Designing a nanobody against a CesT family chaperone

The target is a CesT family type III secretion system chaperone from Comamonadaceae: MQAAKDLSRALEKFGVVGLKPRADGRFSLSHDGGRRIDIHPLPDGRLVFEVHLVDLPEADAARVALLERALHFSTTRLPVCHDILCLSPDTDSLLLQSEVPARAGPVAVERALERFLNAADAWSMEHVRGTG

The starting nanobody, numbered sequentially along its chain: QVQLQESGGGLVQAGGSLRLSCAASGRDVSDANYAWFRQTPGKEREFVAAIRGSTGRPLYADSVKGRLTISRGNAKNTVSLQMNVLKPDDTAVYYCAAKGYDDGGSKIYWGQGTQVTVSS

This is the structural model for those sequences.
């Protein structure tokens, strides 16, 4: 079964029908607050969700403080889910990623997407202002 | 059976705003997901925004990010689409859609549509 079909059926549970992929094969949506969520069906049948959480500050002290908050967030908010905090390849941004195994089916995709969106919202609620 | 009635369309100058409304009536509408679509002549119907009935969570097509806002209306079983900074490319018939969850089957109900025309 192709991951894109499971995604389409899962998205219907959120009211999203007929979403078309971008030229690179990713599906993109925005949720409340303007964050873009990318969903990438991989050739091996997995789905990868990705969202940008925040740009890292340039100043070393502020950067360390944010990374400590990110680690705390991971410990307290993500302990039993497979959502992963990571840095963008250029290390300028904090991202949240999640992976859905191949052939998980549309119910599993829906549950994973709901959890992923909740985690992104939780970060936004905790990250009202940077701490310095 | 679900019936949907859109309102709020019209003519507006570029840069202006409109608020569309959609009222749903009928069986099984209380937890329905709502969506807005739009269509120009000769093109496929395009997804614009959706709101999940159970959580109120909005999702948007990336092309409309930041300019359009879907929300629950003040009245029960209503949804609205606030449209800001309108561009001539936003000219289309806007359709409200509702999808109720009923035994795993997918049924999508459509309104008749409301015309939005953005003059340059």
């Amino acid at each position: 079964m192709q991951a894109a079909k499971d995604l389409s059926r899962a998205l219907e549970k959120f009211g999203v029908v007929g979403l078309k992929p971008r030229a690179d094969g990713r599906f993109s949506l925005s949720h409340d607050g303007g964050r873009r969520i990318d969903i990438h069906p991989l050739p091996d049948g997995r789905l990868v969700f990705e969202v940008h959480l925040v740009d890292l500050p340039e100043a070393d002290a502020a950067r360390v403080a944010l990374l400590e908050r990110a680690l705390h967030f991971s410990t307290t908010r993500l302990p039993v889910c497979h959502d992963i905090l990571c840095l963008s390849p250029d290390t300028d941004s904090l991202l949240l990623q999640s992976e859905v195994p191949a052939r998980a089916g549309p119910v599993a995709v829906e549950r994973a997407l709901e959890r992923f969106l909740n985690a992104a919202d939780a970060w936004s609620m905790e990250h009202v202002r940077g701490t310095g | 059976q679900v019936q949907l009635q859109e309102s709020g369309g019209g003519l507006v100058q570029a840069g202006g705003s409109l608020r569309l409304s959609c009222a749903a009536s009928g069986r099984d509408v209380s937890d329905a997901n709502y969506a807005w679509f739009r269509q120009t002549p000769g093109k496929e119907r395009e997804f614009v925004a959706a709101i999940r009935g159970s959580t109120g969570r909005p999702l948007y097509a990336d092309s409309v990010k930041g300019r359009l806002t879907i929300s629950r209306g003040n009245a029960k079983n209503t949804v609205s689409l606030q449209m800001n900074v309108l561009k001539p490319d936003d000219t289309a018939v806007y359709y409200c859609a509702a999808k109720g969850y009923d035994d795993g089957g997918s049924k999508i109900y459509w309104g008749q549509g409301t015309q939005v025309t953005v003059s340059s």

Every structure and effect on binding here is a computed prediction, not a measurement.

Trial 1. The binder gets two mutations, L to M at position 59 and K to R at position 99. In CDR2, L59 rests against target F14, V16 and H31, while K99 in CDR3 forms a salt bridge with target E12. This form is predicted to grip less tightly than the starting design, which remains the reference. No reliable pose emerges, and either mutation could be responsible.

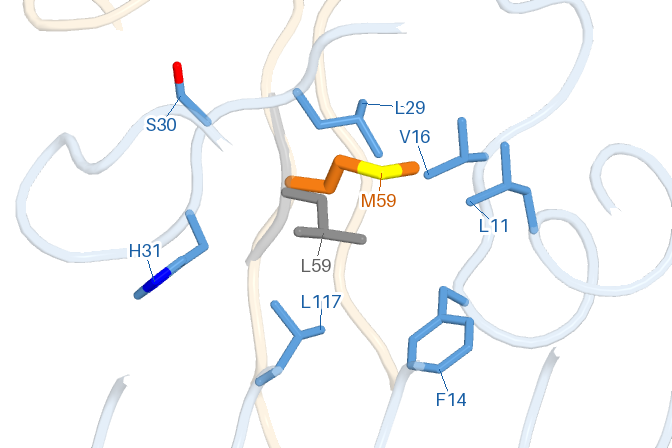
L to M at position 59, overlaid on the earlier pose near F14, V16 and H31, with the old side chain gray, the new one orange and target residues blue. Here and below, any dashes link polar atoms that lie close in one sampled model; the discussion ignores those that don't recur across predictions.

Trial 2. The mutations are R to H at position 57 and S to T at position 106. In CDR2, R57 makes salt bridges with target E114 and D121, hydrogen bonds to N118 and lies against L117; S106 in CDR3 has no lasting contact. The variant ranks below the reference for predicted binding and is dropped. Its placement is uncertain, so losing the salt bridges is only a possible cause.

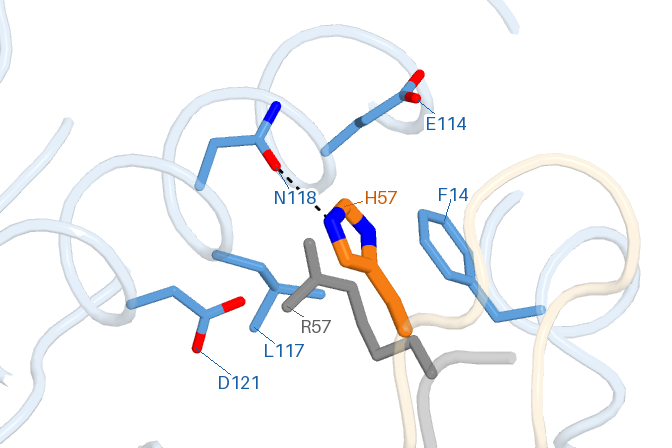
R to H at position 57, with target E114, L117, N118 and D121.

Trial 3. The mutation is Y to W at position 101, a CDR3 residue that grazes target K13. Predicted binding deteriorates, and Y101 stays. The larger ring may fit poorly here, but there is no dependable pose to check.

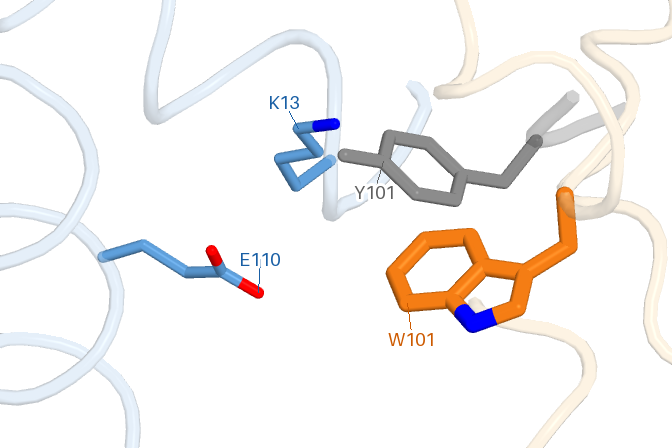
Y to W at position 101, overlaid on the earlier pose near target K13 and E110.

Trial 4. N to A at position 33 comes with R to H at position 57. In CDR1, N33 hydrogen bonds to the backbone of target K13 and touches F14 and G15; R57 holds E114 and D121. The pair appears unfavorable to modelled binding and is discarded. Both mutations remove polar groups that contact the target, but the unsettled pose cannot show which matters.

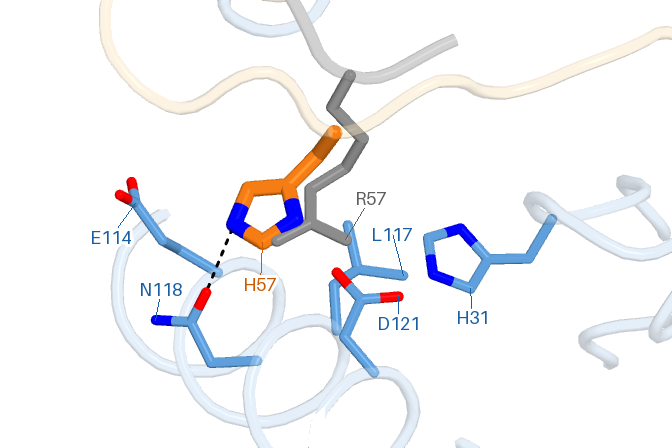
R to H at position 57, with target H31, E114, N118 and D121.

Trial 5. A to L at position 32, a CDR1 site without steady target contact, accompanies R to H at position 57, again replacing the partner of E114 and D121. Binding is predicted to be weaker, with no trustworthy pose, so the reference stands. H57 is common to three setbacks, though it has not been tried alone.

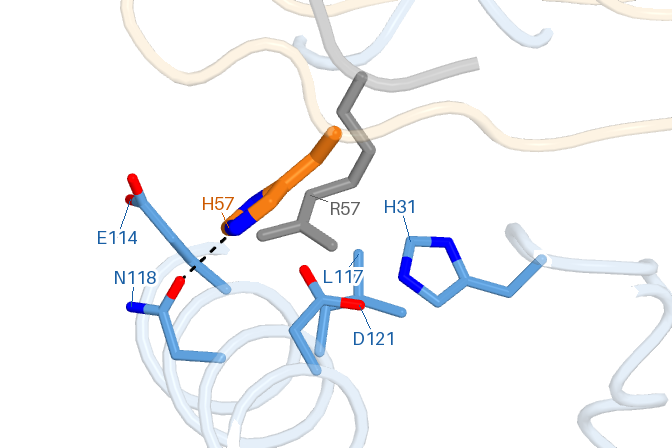
R to H at position 57, near target E114, L117 and D121.

Trial 6. Two CDR2 residues change, T to S at position 55 and P to K at position 58. T55 brushes target E114, and P58 sits against target D32. The computed verdict is a probable improvement, and this becomes the reference. S55 has no steady contact, while K58 adds a backbone-to-backbone hydrogen bond with D32. Binder R57 also gains a salt bridge with D32, and binder L59 reaches L117. Proline lacks a backbone NH, so replacing it plausibly allows the new bond, although neither mutation is isolated.

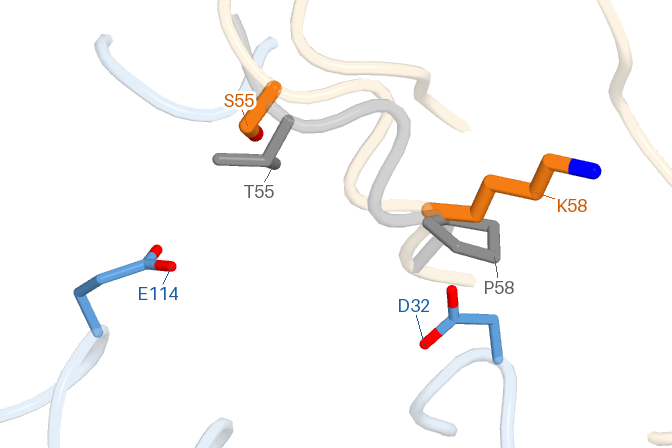
P to K at position 58 and T to S at position 55, with target D32 and E114.

Trial 7. In CDR3, K to S at position 99 is paired with S to T at position 106. K99 has its salt bridge to target E12, and S106 makes no regular contact. This form is predicted to hold the target more tightly and takes over as the reference. S99 only skims E12 and G15, T106 skims E12, and binder L59 loses L117. These contacts do not explain the gain, but the salt bridge looks dispensable.

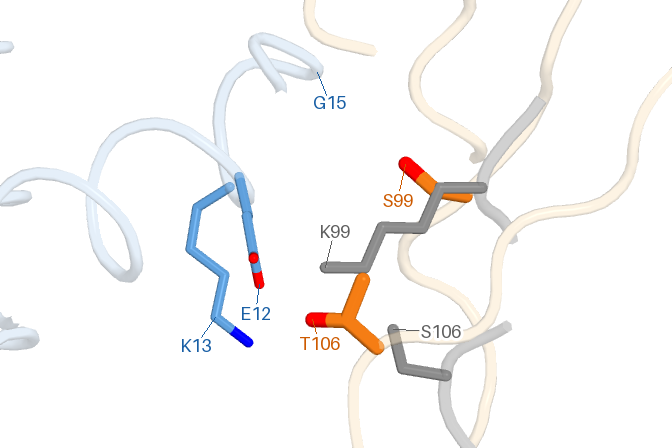
K to S at position 99 and S to T at position 106, with target E12, K13 and G15.

Trial 8. The mutation is A to M at position 50, in CDR2, where the alanine lies against target G15. It ranks far below the reference for predicted binding, so A50 stays. No credible pose results. A methyl group facing glycine suggests a close approach to the target backbone, probably leaving no room for methionine.

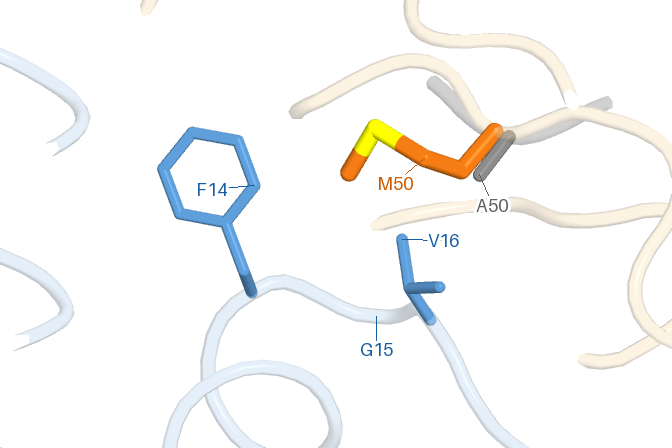
A to M at position 50, with target F14, G15 and V16.

Trial 9. R to H at position 57 now comes alone. Here R57 touches target F14 and L117, bridges to E114 and D121, and hydrogen bonds to N118. Predicted binding improves, making this the reference. H57 hydrogen bonds to target H31 and N118 and nestles against L117 and N118. Binder S55 picks up a hydrogen bond to E114, while binder D62 loses contacts with S30 and R36. A compact polar ring seems to suit this spot. The earlier setbacks may reflect the accompanying mutations or the different background, which still had P58.

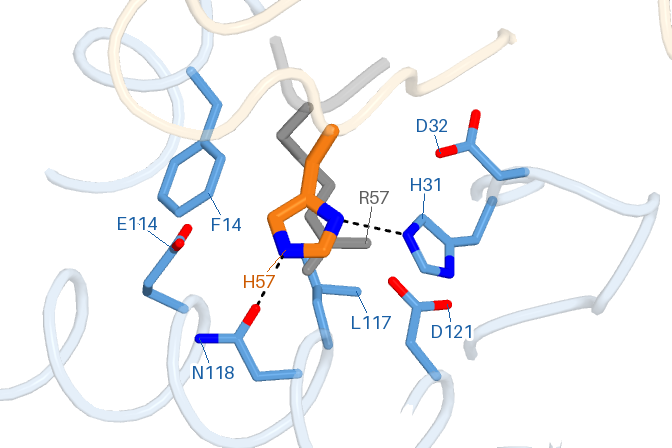
R to H at position 57, with target H31, E114, L117, N118 and D121.

Trial 10. The mutations are R to K at position 52 and K to T at position 58. In CDR2, R52 lies against target F14 and E110 and forms salt bridges with E110 and E114; K58 has the backbone bond to D32. The pair looks strongly unfavorable to predicted binding and is dropped. K52 keeps the salt bridges but no longer packs against E110. T58 keeps the backbone bond and trades packing on D32 for a hydrogen bond. Arginine's broad tip may matter, as may a positive charge near D32.

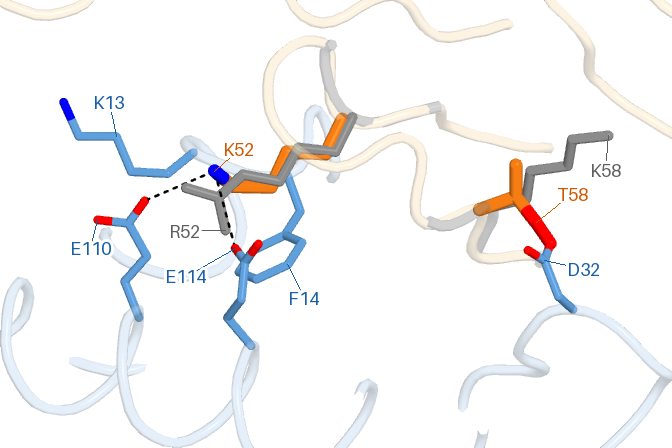
R to K at position 52 and K to T at position 58, with target F14, D32, E110 and E114.

Trial 11. The mutation is K to H at position 58, the residue lying along target D32. Binding is predicted to be weaker than for the reference, so K58 stays. H58 still touches and hydrogen bonds to D32, but the backbone pairing with it gives way to a backbone bond to H31. Binder H57 shifts its hydrogen bond from H31 to E114. Lysine may better preserve the loop's alignment and complement the aspartate.

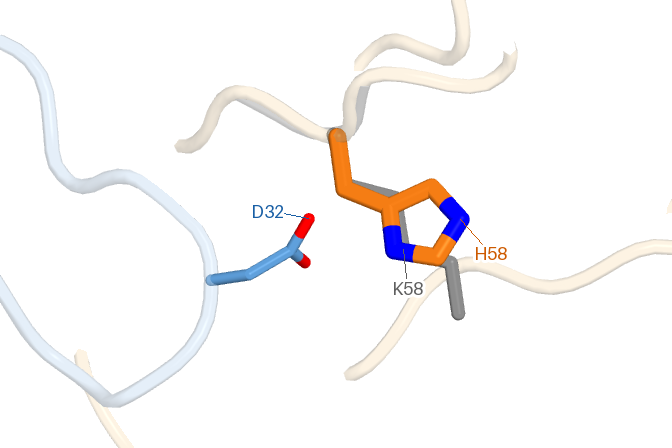
K to H at position 58, with target D32.

Trial 12. The mutation is H to N at position 57, whose ring links target H31 and N118 and leans on L117. The prediction is a large impairment, and H57 stays. N57 still touches L117 but hydrogen bonds to E114 instead, and binder L59 loses H31. New contacts at binder K58, Y60 and D62 apparently fail to compensate. Asparagine probably cannot fill and span the site as histidine does.

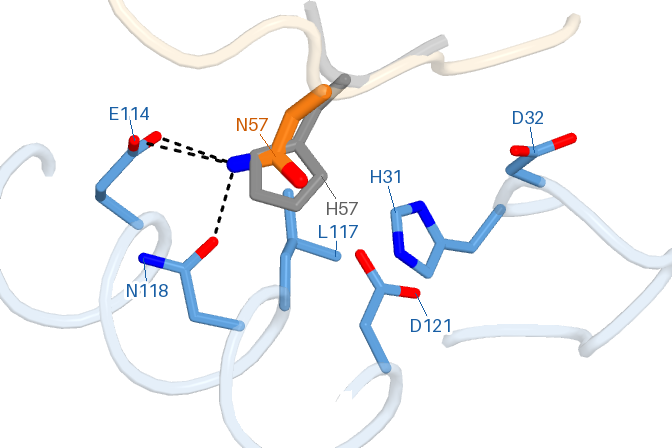
H to N at position 57, with target H31, E114, L117 and N118.

Trial 13. The mutation is G to S at position 56, a CDR2 residue without steady target contact. This form is predicted to grip about as tightly, and the reference is unchanged. Serine finds no partner either, which likely explains the tie.

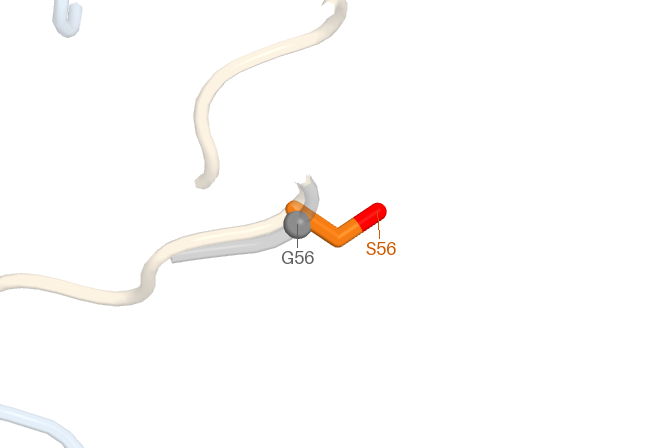
G to S at position 56, with no target residue close enough to draw.

Trial 14. A to L at position 35 comes with R to S at position 52. In CDR1, A35 lightly touches target G15, while R52 engages F14, E110 and E114. The variant ranks far lower for predicted binding and is discarded. L35 packs against G15, but S52 only grazes F14, its salt bridges are gone, and binder S55 loses E114. Removing arginine is the likelier cause, though crowding by leucine cannot be excluded.

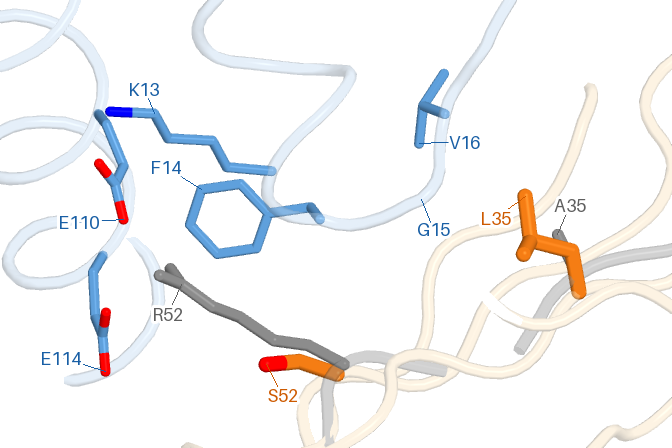
R to S at position 52 and A to L at position 35, with target F14, G15, E110 and E114.

Trial 15. The mutations are N to S at position 33 and G to L at position 105. N33 bonds to the backbone of target K13 and touches F14; G105 in CDR3 just reaches K13. Predicted binding remains comparable, and neither is carried forward. S33 reproduces asparagine's contacts, while L105 finds no steady partner, which fits a tie. Added contacts at binder D62, K65 and S99 bring no evident benefit.

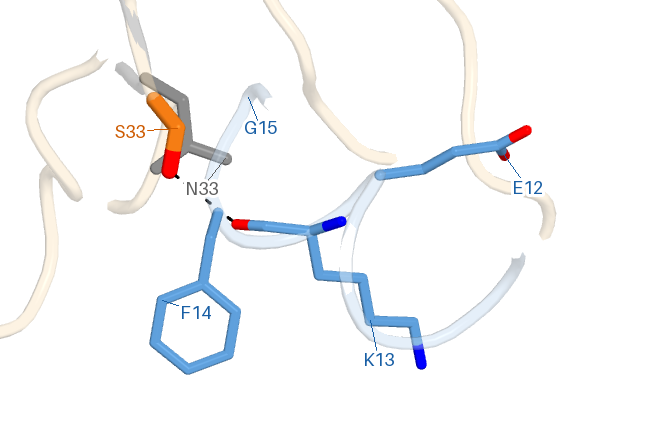
N to S at position 33, with target K13 and F14.

Trial 16. In CDR1, N to A at position 33 is paired with Y to M at position 34. N33 contacts target K13 and F14, while Y34 has no steady contact. The pair appears favorable to predicted binding and becomes the reference. A33 keeps F14 but loses the hydrogen bond, and M34 stays off the interface. Binder A35 now packs against G15, D62 bonds to S30, and K65 touches target G34. The loop may settle more snugly, though neither mutation can be credited alone.

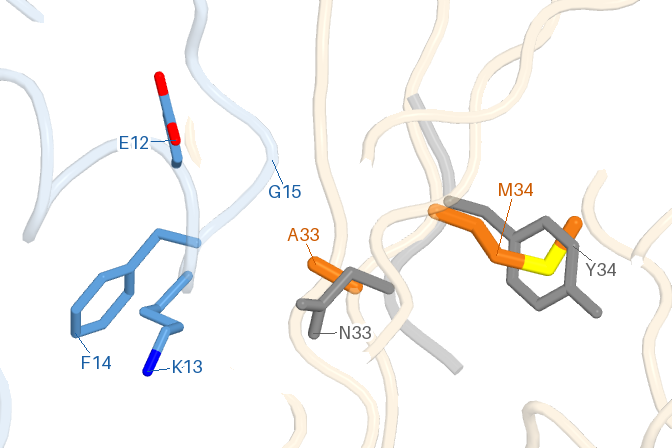
N to A at position 33 and Y to M at position 34, with target K13, F14 and G15.

The best design carries A33, M34, S55, H57, K58, S99 and T106, and is predicted to bind far better than the start, with a confidently modelled interface: QVQLQESGGGLVQAGGSLRLSCAASGRDVSDAAMAWFRQTPGKEREFVAAIRGSSGHKLYADSVKGRLTISRGNAKNTVSLQMNVLKPDDTAVYYCAASGYDDGGTKIYWGQGTQVTVSS

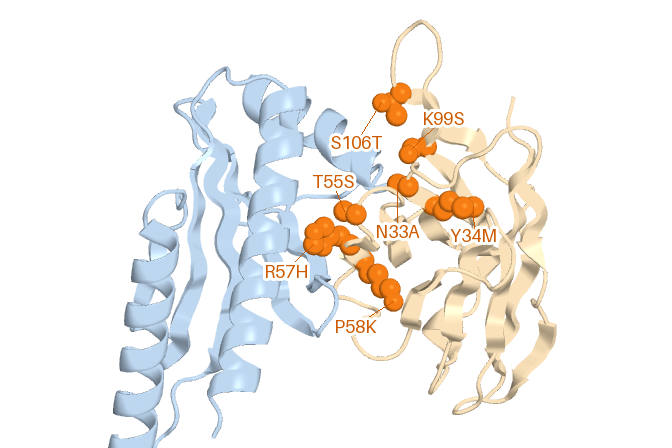
The final complex, target pale blue and binder pale orange, with side chains that differ from the start as orange spheres.

For this target, the predictions favor an interface centered on CDR2. Keep arginine at binder position 52 against target F14, E110 and E114, since both variants replacing it fare far worse, albeit with second mutations. At 57, in the improved loop, histidine between target H31 and N118 beats arginine and asparagine. At 58, lysine is preferred, pairing backbones with target D32.

The target's F14 to V17 stretch is met by nonpolar binder residues: small A33, A35 and A50, and larger F37, F47, L59 and I108. Binder framework residues Y60 and D62 hydrogen bond to target S30, and E44 pairs with K20, though no trial tests them.

The predictions argue against extra bulk at binder position 50 and tryptophan at 101. They do not reward preserving every polar contact, as the best design does without the original salt bridges at 57 and 99 and the hydrogen bond at 33.